The binder covers a patch of beta strands on its target, a DUF2187 domain-containing protein from Lacticaseibacillus. The patch offers aromatic and aliphatic side chains alongside charged ones, with loops and helical segments at its edges. The starting design, a 94-residue minibinder, meets it mainly with helices 2 and 3.

Target sequence: MKQAKEGMVVLCRANGNMEHDFVGRIQKCYENSALVEILDYAPQDRVNVQDLIGRTVIAFNRMKRSQTTQLATTQNQVKESVG

Starting binder: RLEAILERIERRFAGLPPTPGNVARARATLSFLVAYVEQHGEGDLDAAGAEVDDFAALLLSEDLRGAPPISREAYQEALRRDVEAARRRLRRRR

Every structure and binding effect described here is computed, not measured. Each round makes changes to the reference, the best binder so far, and only an improvement replaces it.

Round 1. Can the Y36W variant out-bind the starting design in the prediction?

Result: No, it falls short. Binder Tyr36 rests against target Tyr30, but with tryptophan the complex cannot be modelled reliably. The larger ring may fit poorly in this setting. Tyr36 stays.

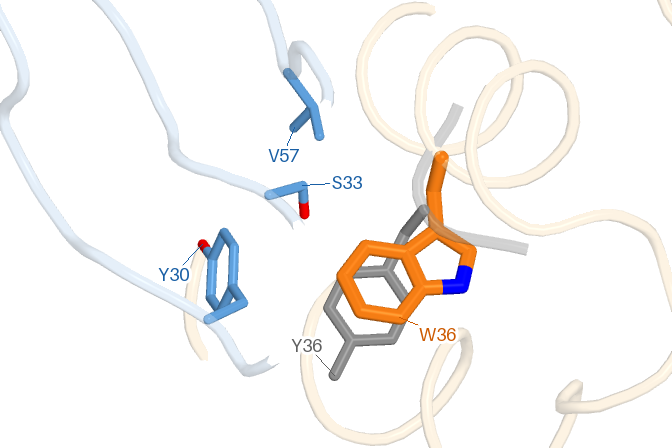
Y36W near target Tyr30, Ser33 and Val57, with the old side chain gray, the new one orange and target residues blue. Only one of the repeated predictions is pictured each time, with dashes for its possible hydrogen bonds; the text goes by what most predictions agree on, which may be fewer bonds.

Round 2. Would you expect R27K with L58D to help this binder engage the target?

Result: No, predicted engagement seems about the same. Lys27 still touches target Asp51 but loses arginine's salt bridge, and Asp58 gives up a glancing contact with target Leu35. The binder shifts and gains hydrogen bonds to target Asn17 and Asn32, which may compensate. Neither change is kept.

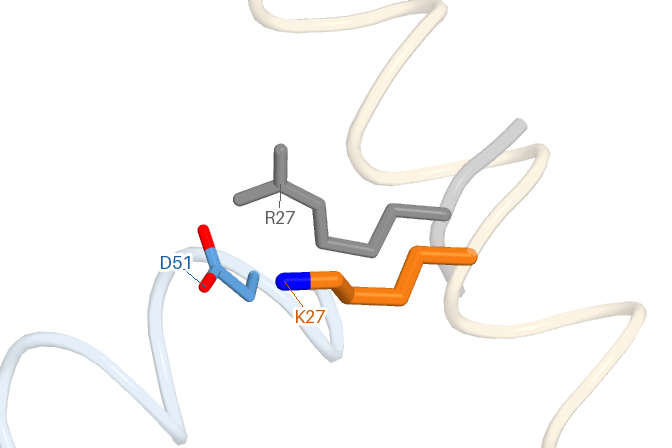
R27K beside target Asp51.

Round 3. Is the A28L variant predicted to be a poorer binder than the reference?

Result: No, it is modelled as a better one, and A28L carries forward. In helix 2, Ala28 touches target Leu52 and Ile53, whereas leucine reaches target Arg55 and Thr56. The binder shifts, and its Ser31 gains a hydrogen bond to target Asn17. The larger nonpolar side chain probably favors this new seating.

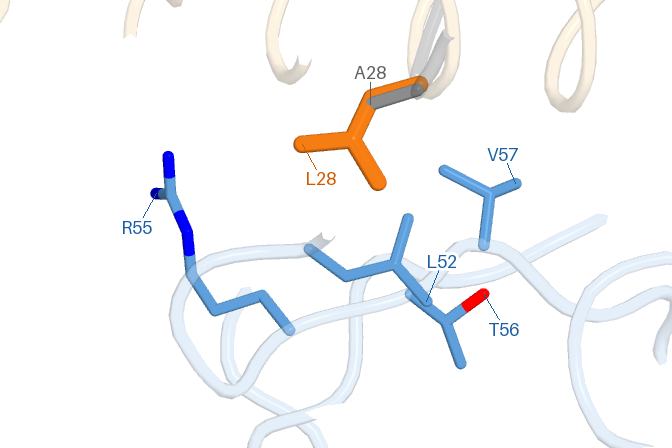
A28L near target Leu52, Arg55, Thr56 and Val57, with the old binder laid onto the new pose.

Round 4. Can the F32I variant beat the reference in modelled binding?

Result: No, it falls far short. Phe32 in helix 2 lies against target Tyr30 and Val57, and isoleucine leaves the binder's placement uncertain. A branched side chain probably cannot replace the broad, flat ring, which stays.

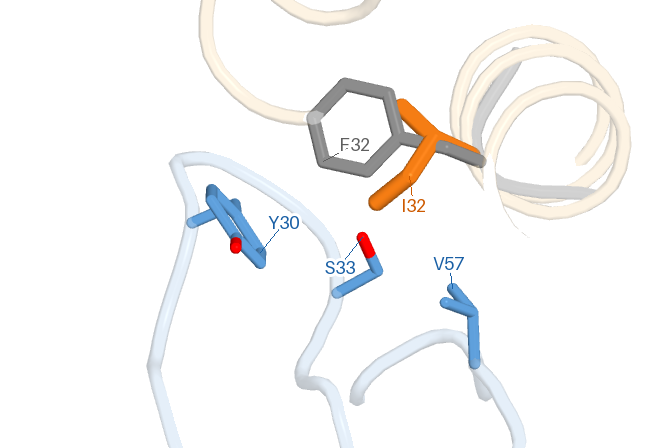
F32I near target Tyr30, Ser33 and Val57.

Round 5. Would you expect A35M to help the binder engage?

Result: No, it is predicted to hinder engagement greatly and is dropped. Binder Ala35 sits against target Ala59, and no dependable complex emerges with methionine. Helix 2 may pass too close here to admit a long side chain.

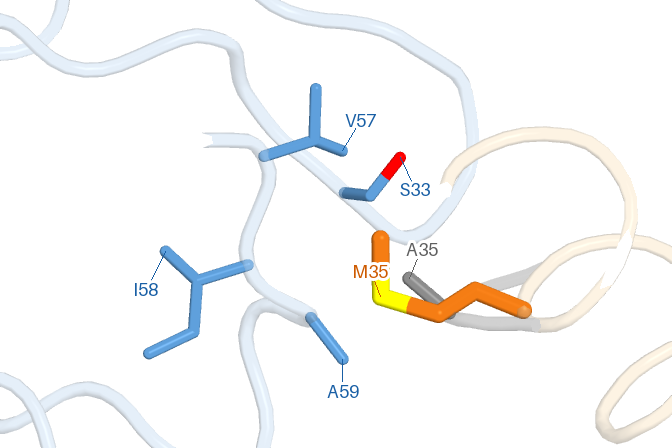
A35M near target Ser33, Val57, Ile58 and Ala59.

Round 6. Is the variant with E62Q and R93P a poorer predicted binder than the reference?

Result: Yes, far poorer, so both are discarded. Glutamine removes the charge that pairs binder loop residue Glu62 with target Arg55. Binder Arg93 has no lasting target contact, but proline could disturb the end of helix 4. With no reliable complex, either could be responsible.

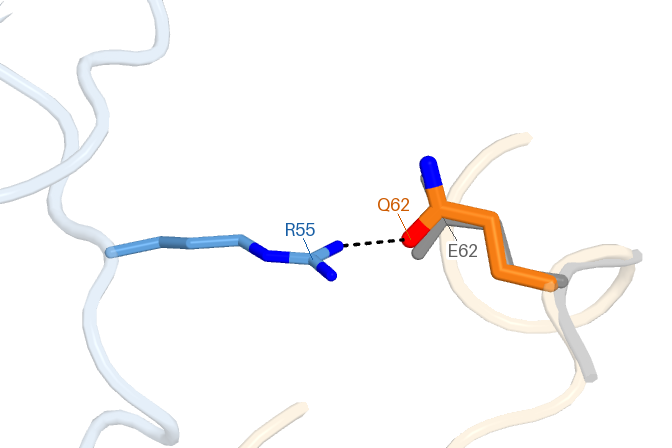
E62Q beside target Arg55.

Round 7. Can F32M with A35G out-bind the reference in the prediction?

Result: No, the pair falls far short and is dropped. The binder loses the ring that meets target Tyr30 and Val57 and the methyl group that meets target Ala59, and its position becomes unclear. Glycine may also loosen the helix, but these effects cannot be separated.

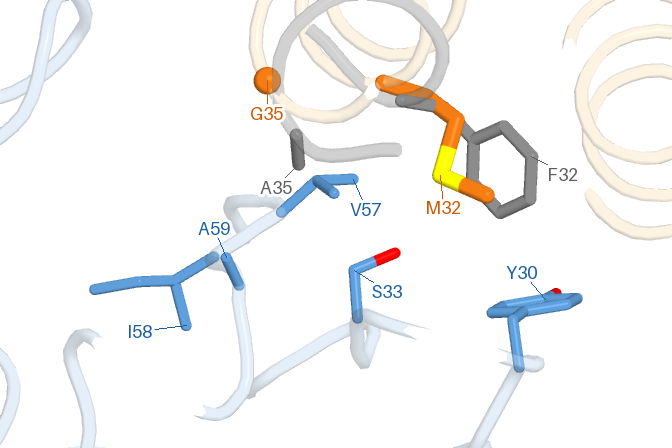
F32M and A35G near target Tyr30, Val57 and Ala59.

Round 8. Would you expect E62Y with R89Y to improve engagement?

Result: No, modelled engagement suffers greatly, and the reference stands. Binder Glu62 forms a salt bridge with target Arg55, while binder Arg89 leans on target Gly16. The tyrosines yield no trustworthy complex. Losing the bridge is a plausible cause, though this round does not isolate it.

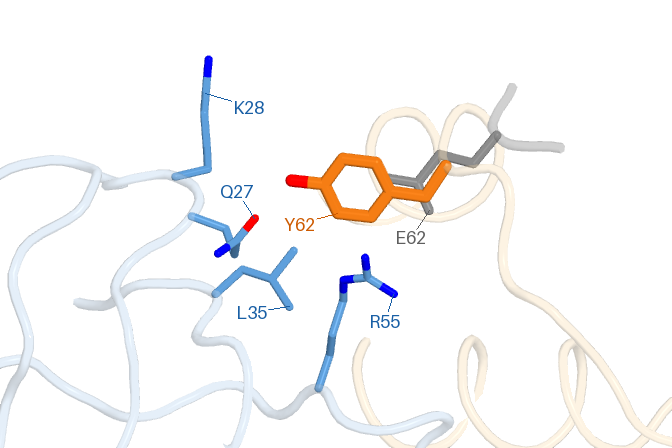
E62Y near target Gln27, Lys28, Leu35 and Arg55.

Round 9. Is the E38D variant computed to bind more poorly than the reference?

Result: Yes, far more poorly. Glu38 in helix 2 lies along target Arg62 and forms a salt bridge with it, while the aspartate variant cannot be placed with confidence. The charge is unchanged, so reach or aspartate's weaker helix preference may matter. Glu38 stays.

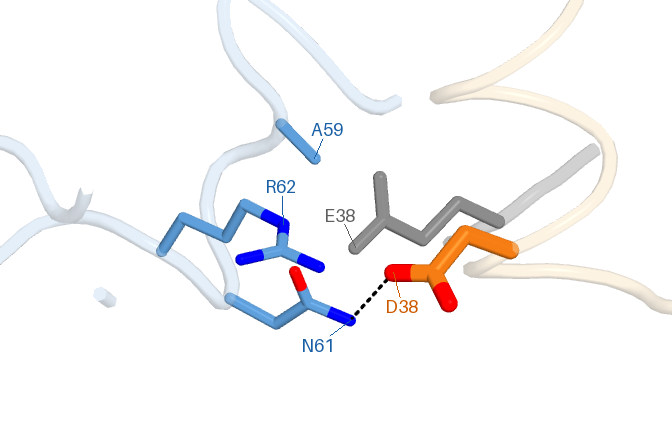
E38D near target Ala59, Asn61 and Arg62.

Round 10. Can S31A with Y36W surpass the reference in predicted binding?

Result: Yes, it can, and both carry forward. Ala31 gives up serine's hydrogen bond to target Asn17. Trp36 keeps tyrosine's contact with target Asn32 and adds target Glu31, while binder Gln39 gains a hydrogen bond to the backbone of target Phe60. Y36W alone loses in round 1, so its value may depend on Ala31 or on the shift accompanying Leu28.

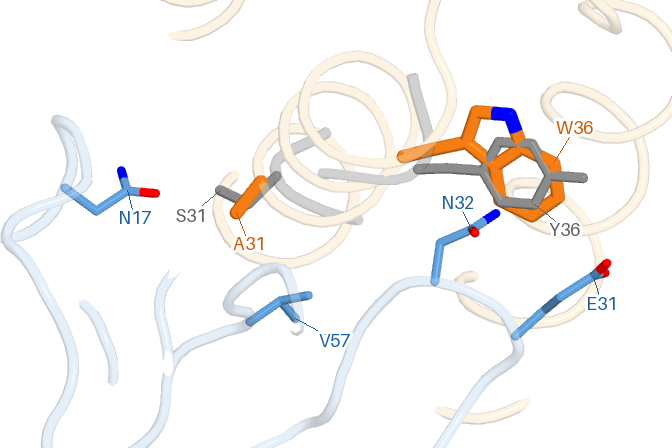
Y36W and S31A near target Asn17, Glu31, Asn32 and Val57.

Round 11. Would you expect L58E to help this binder engage the target?

Result: Yes, it is predicted to help and is kept. Leu58 in helix 3 simply touches target Lys28, whereas glutamate adds a salt bridge to it and a hydrogen bond to target Tyr30. Aspartate makes neither in round 2, perhaps because it is shorter or because that binder sits differently.

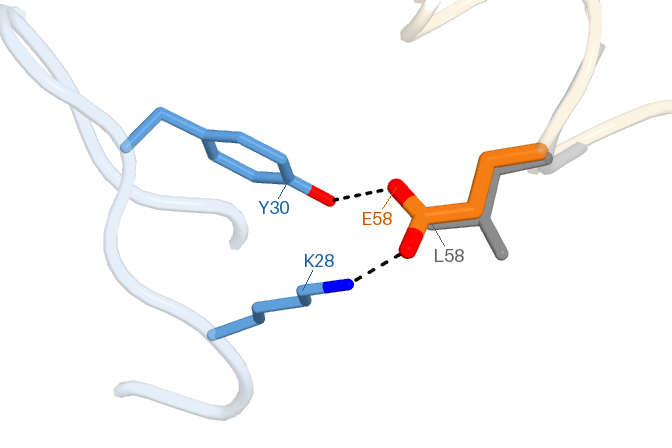
L58E beside target Lys28 and Tyr30.

Round 12. Do L28Y and R89H make a poorer binder than the reference?

Result: Yes, a poorer one in the prediction, so neither stays. Tyr28 retains leucine's contacts and adds a hydrogen bond to the backbone of target Leu52. His89 trades target Asn15 and Gly16 for a hydrogen bond to target Arg62. Losses nearby, including binder Glu38's backbone hydrogen bond to target Asn61, may outweigh these gains.

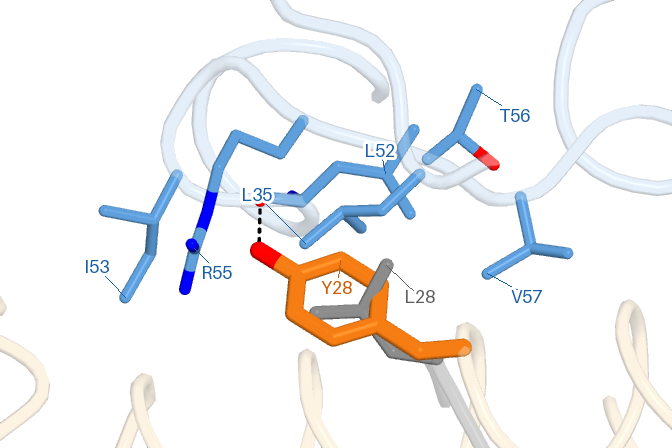
L28Y near target Leu52, Arg55 and Thr56.

Round 13. Can the variant with A31I and H40S out-bind the reference?

Result: No, its predicted binding falls far short, and it is set aside. Binder Ala31 only grazes target Asn17 and Val57, as binder His40 does target Asn32. The variant has no convincing placement, which such faint contacts do not explain, although isoleucine might crowd the interface.

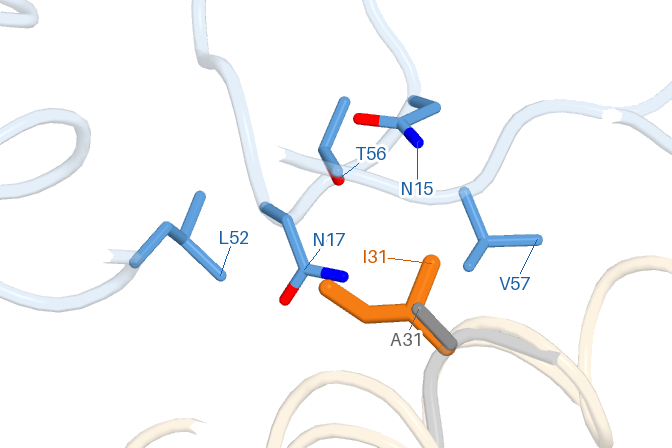
A31I near target Asn17 and Val57, with the variant laid onto the earlier design's pose.

Round 14. Would you expect T29A with A47R to aid engagement?

Result: Yes, the pair is predicted to help and joins the reference. Binder position 29 has no stable target contact before or after. Ala47 in helix 3 has none either, but arginine reaches target Glu31 to form a salt bridge. That is the likelier source of the gain, though T29A may contribute.

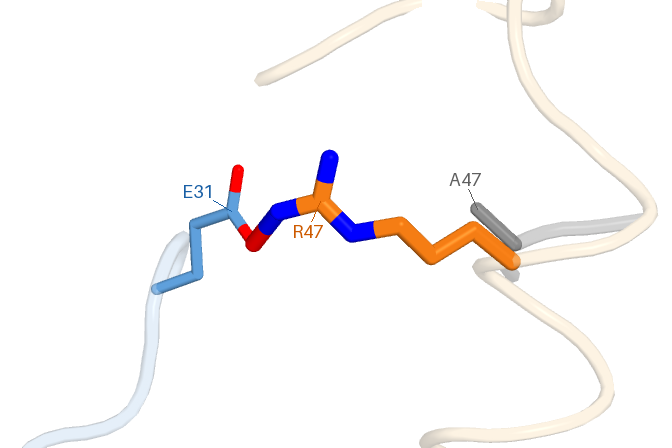
A47R beside target Glu31.

Round 15. Is the variant with F32V and A35E a poorer binder than the reference?

Result: Yes, it is modelled as far poorer and is dropped. Val32 keeps target Val57 but loses target Tyr30. Glu35 adds a hydrogen bond to target Asn15 and a salt bridge to target Arg62, yet binder Glu38 and Gln39 lose hydrogen bonds. The new polar contacts apparently cannot offset these losses.

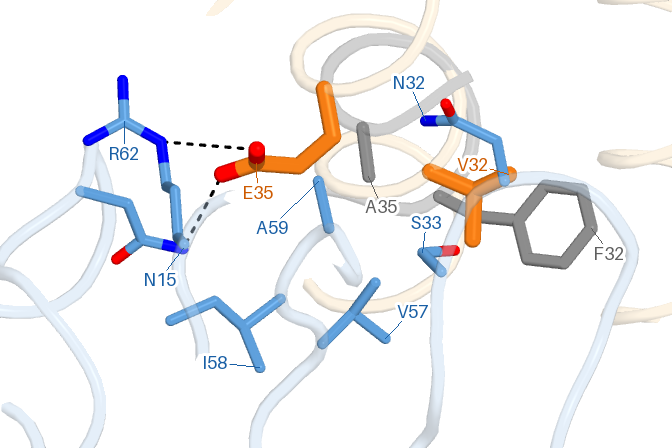
A35E and F32V near target Asn15, Val57, Ala59 and Arg62.

Round 16. Can E62Y alone out-bind the reference in the prediction?

Result: No, it falls far short, and Glu62 stays. Tyrosine settles against target Leu35 but forfeits the salt bridge to target Arg55. As rounds 6 and 8 also suggest, this loop position seems to need its negative charge.

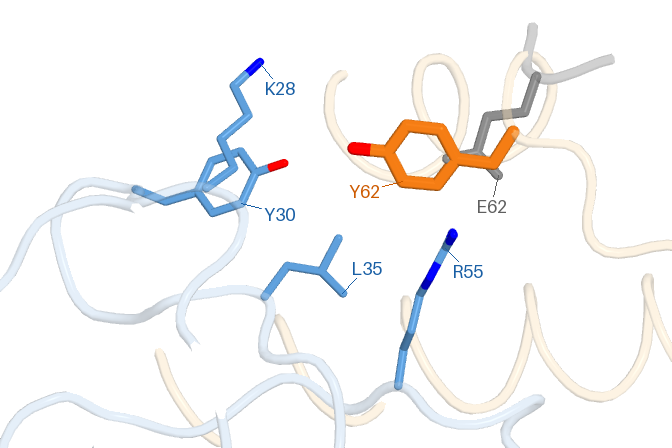
E62Y near target Lys28, Tyr30, Leu35 and Arg55.

Round 17. Would you expect F55L to help the binder engage?

Result: No, it is predicted to hinder engagement severely and is discarded. Phe55 in helix 3 spans target Tyr30 and Val57, while leucine reaches only Tyr30. Hydrogen bonds to target Asn61 are also lost, suggesting that the ring steadies the wider interface.

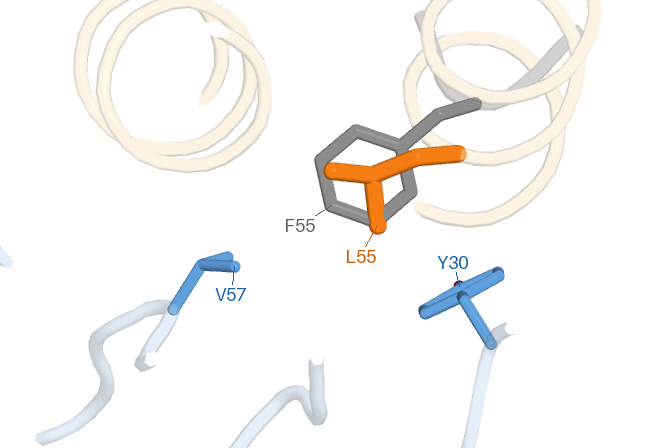
F55L beside target Tyr30 and Val57.

Round 18. Do R47H and R89Y give a poorer binder than the reference?

Result: No, they give a better predicted binder, and both are kept. His47 replaces the salt bridge to target Glu31 with a hydrogen bond. Tyr89 keeps arginine's contact with target Gly16 and adds target Asn15, while binder Ala31 and Ala35 settle against target Val57 and Ile58. Closer packing may explain the gain, but neither change can be credited alone.

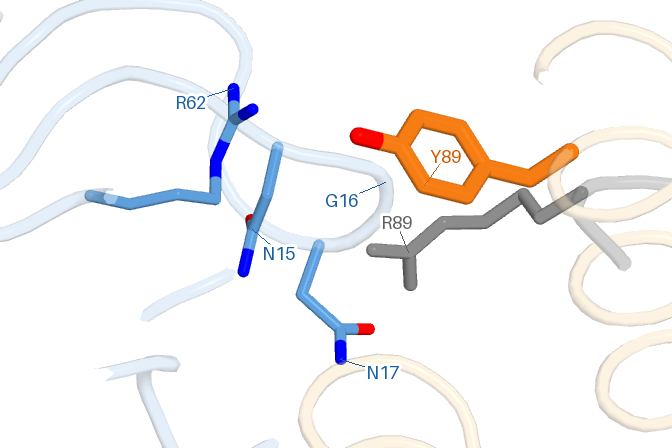
R89Y near target Asn15, Gly16, Asn17 and Arg62.

Round 19. Can W36R with Q39Y beat the reference in computed binding?

Result: No, the pair falls short and is dropped. Trp36 covers target Glu31 and Asn32, whereas arginine only brushes Asn32. Tyr39 touches target Phe60 and Asn61 but lacks glutamine's hydrogen bonds to them. Either loss could account for the decline.

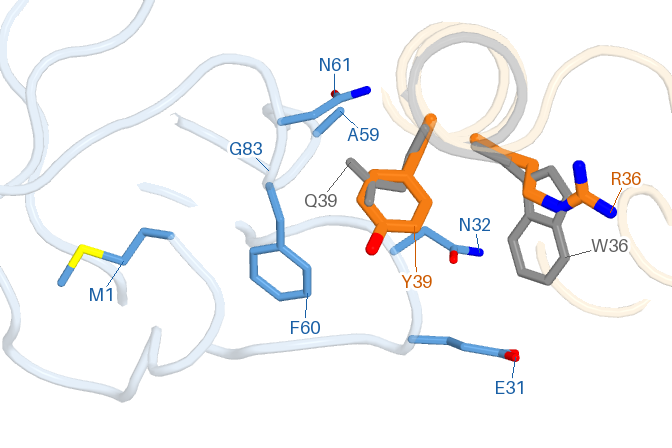
Q39Y and W36R near target Glu31, Asn32, Phe60 and Asn61.

The best design overall carries A28L, T29A, S31A, Y36W, A47H, L58E and R89Y. It is predicted to bind far better than the start, with a confidently modelled interface.

Final binder: RLEAILERIERRFAGLPPTPGNVARARLALAFLVAWVEQHGEGDLDHAGAEVDDFAAELLSEDLRGAPPISREAYQEALRRDVEAARRYLRRRR

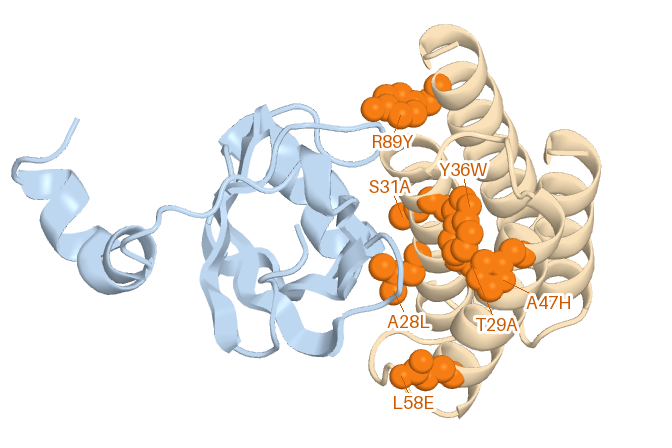
The final complex, with the target pale blue, the binder pale orange and side chains that differ from the start as orange spheres.

For this target, the predictions favor aromatic rings at binder positions 32 and 55, both against target Tyr30 and Val57, with leucine at 28 against target Leu52, Arg55 and Thr56. Around this core, they favor glutamates at binder positions 38, 58 and 62, paired respectively with target Arg62, Lys28 and Arg55.

With less certainty, because much of the evidence comes from paired changes, they favor small alanines at binder positions 31 and 35, a hydrogen-bonding glutamine at 39, broad rings at 36 and 89, and a polar partner for target Glu31 at 47. They argue against replacing either core phenylalanine with a nonaromatic residue, adding bulk at binder position 35, shortening Glu38 or neutralizing Glu62.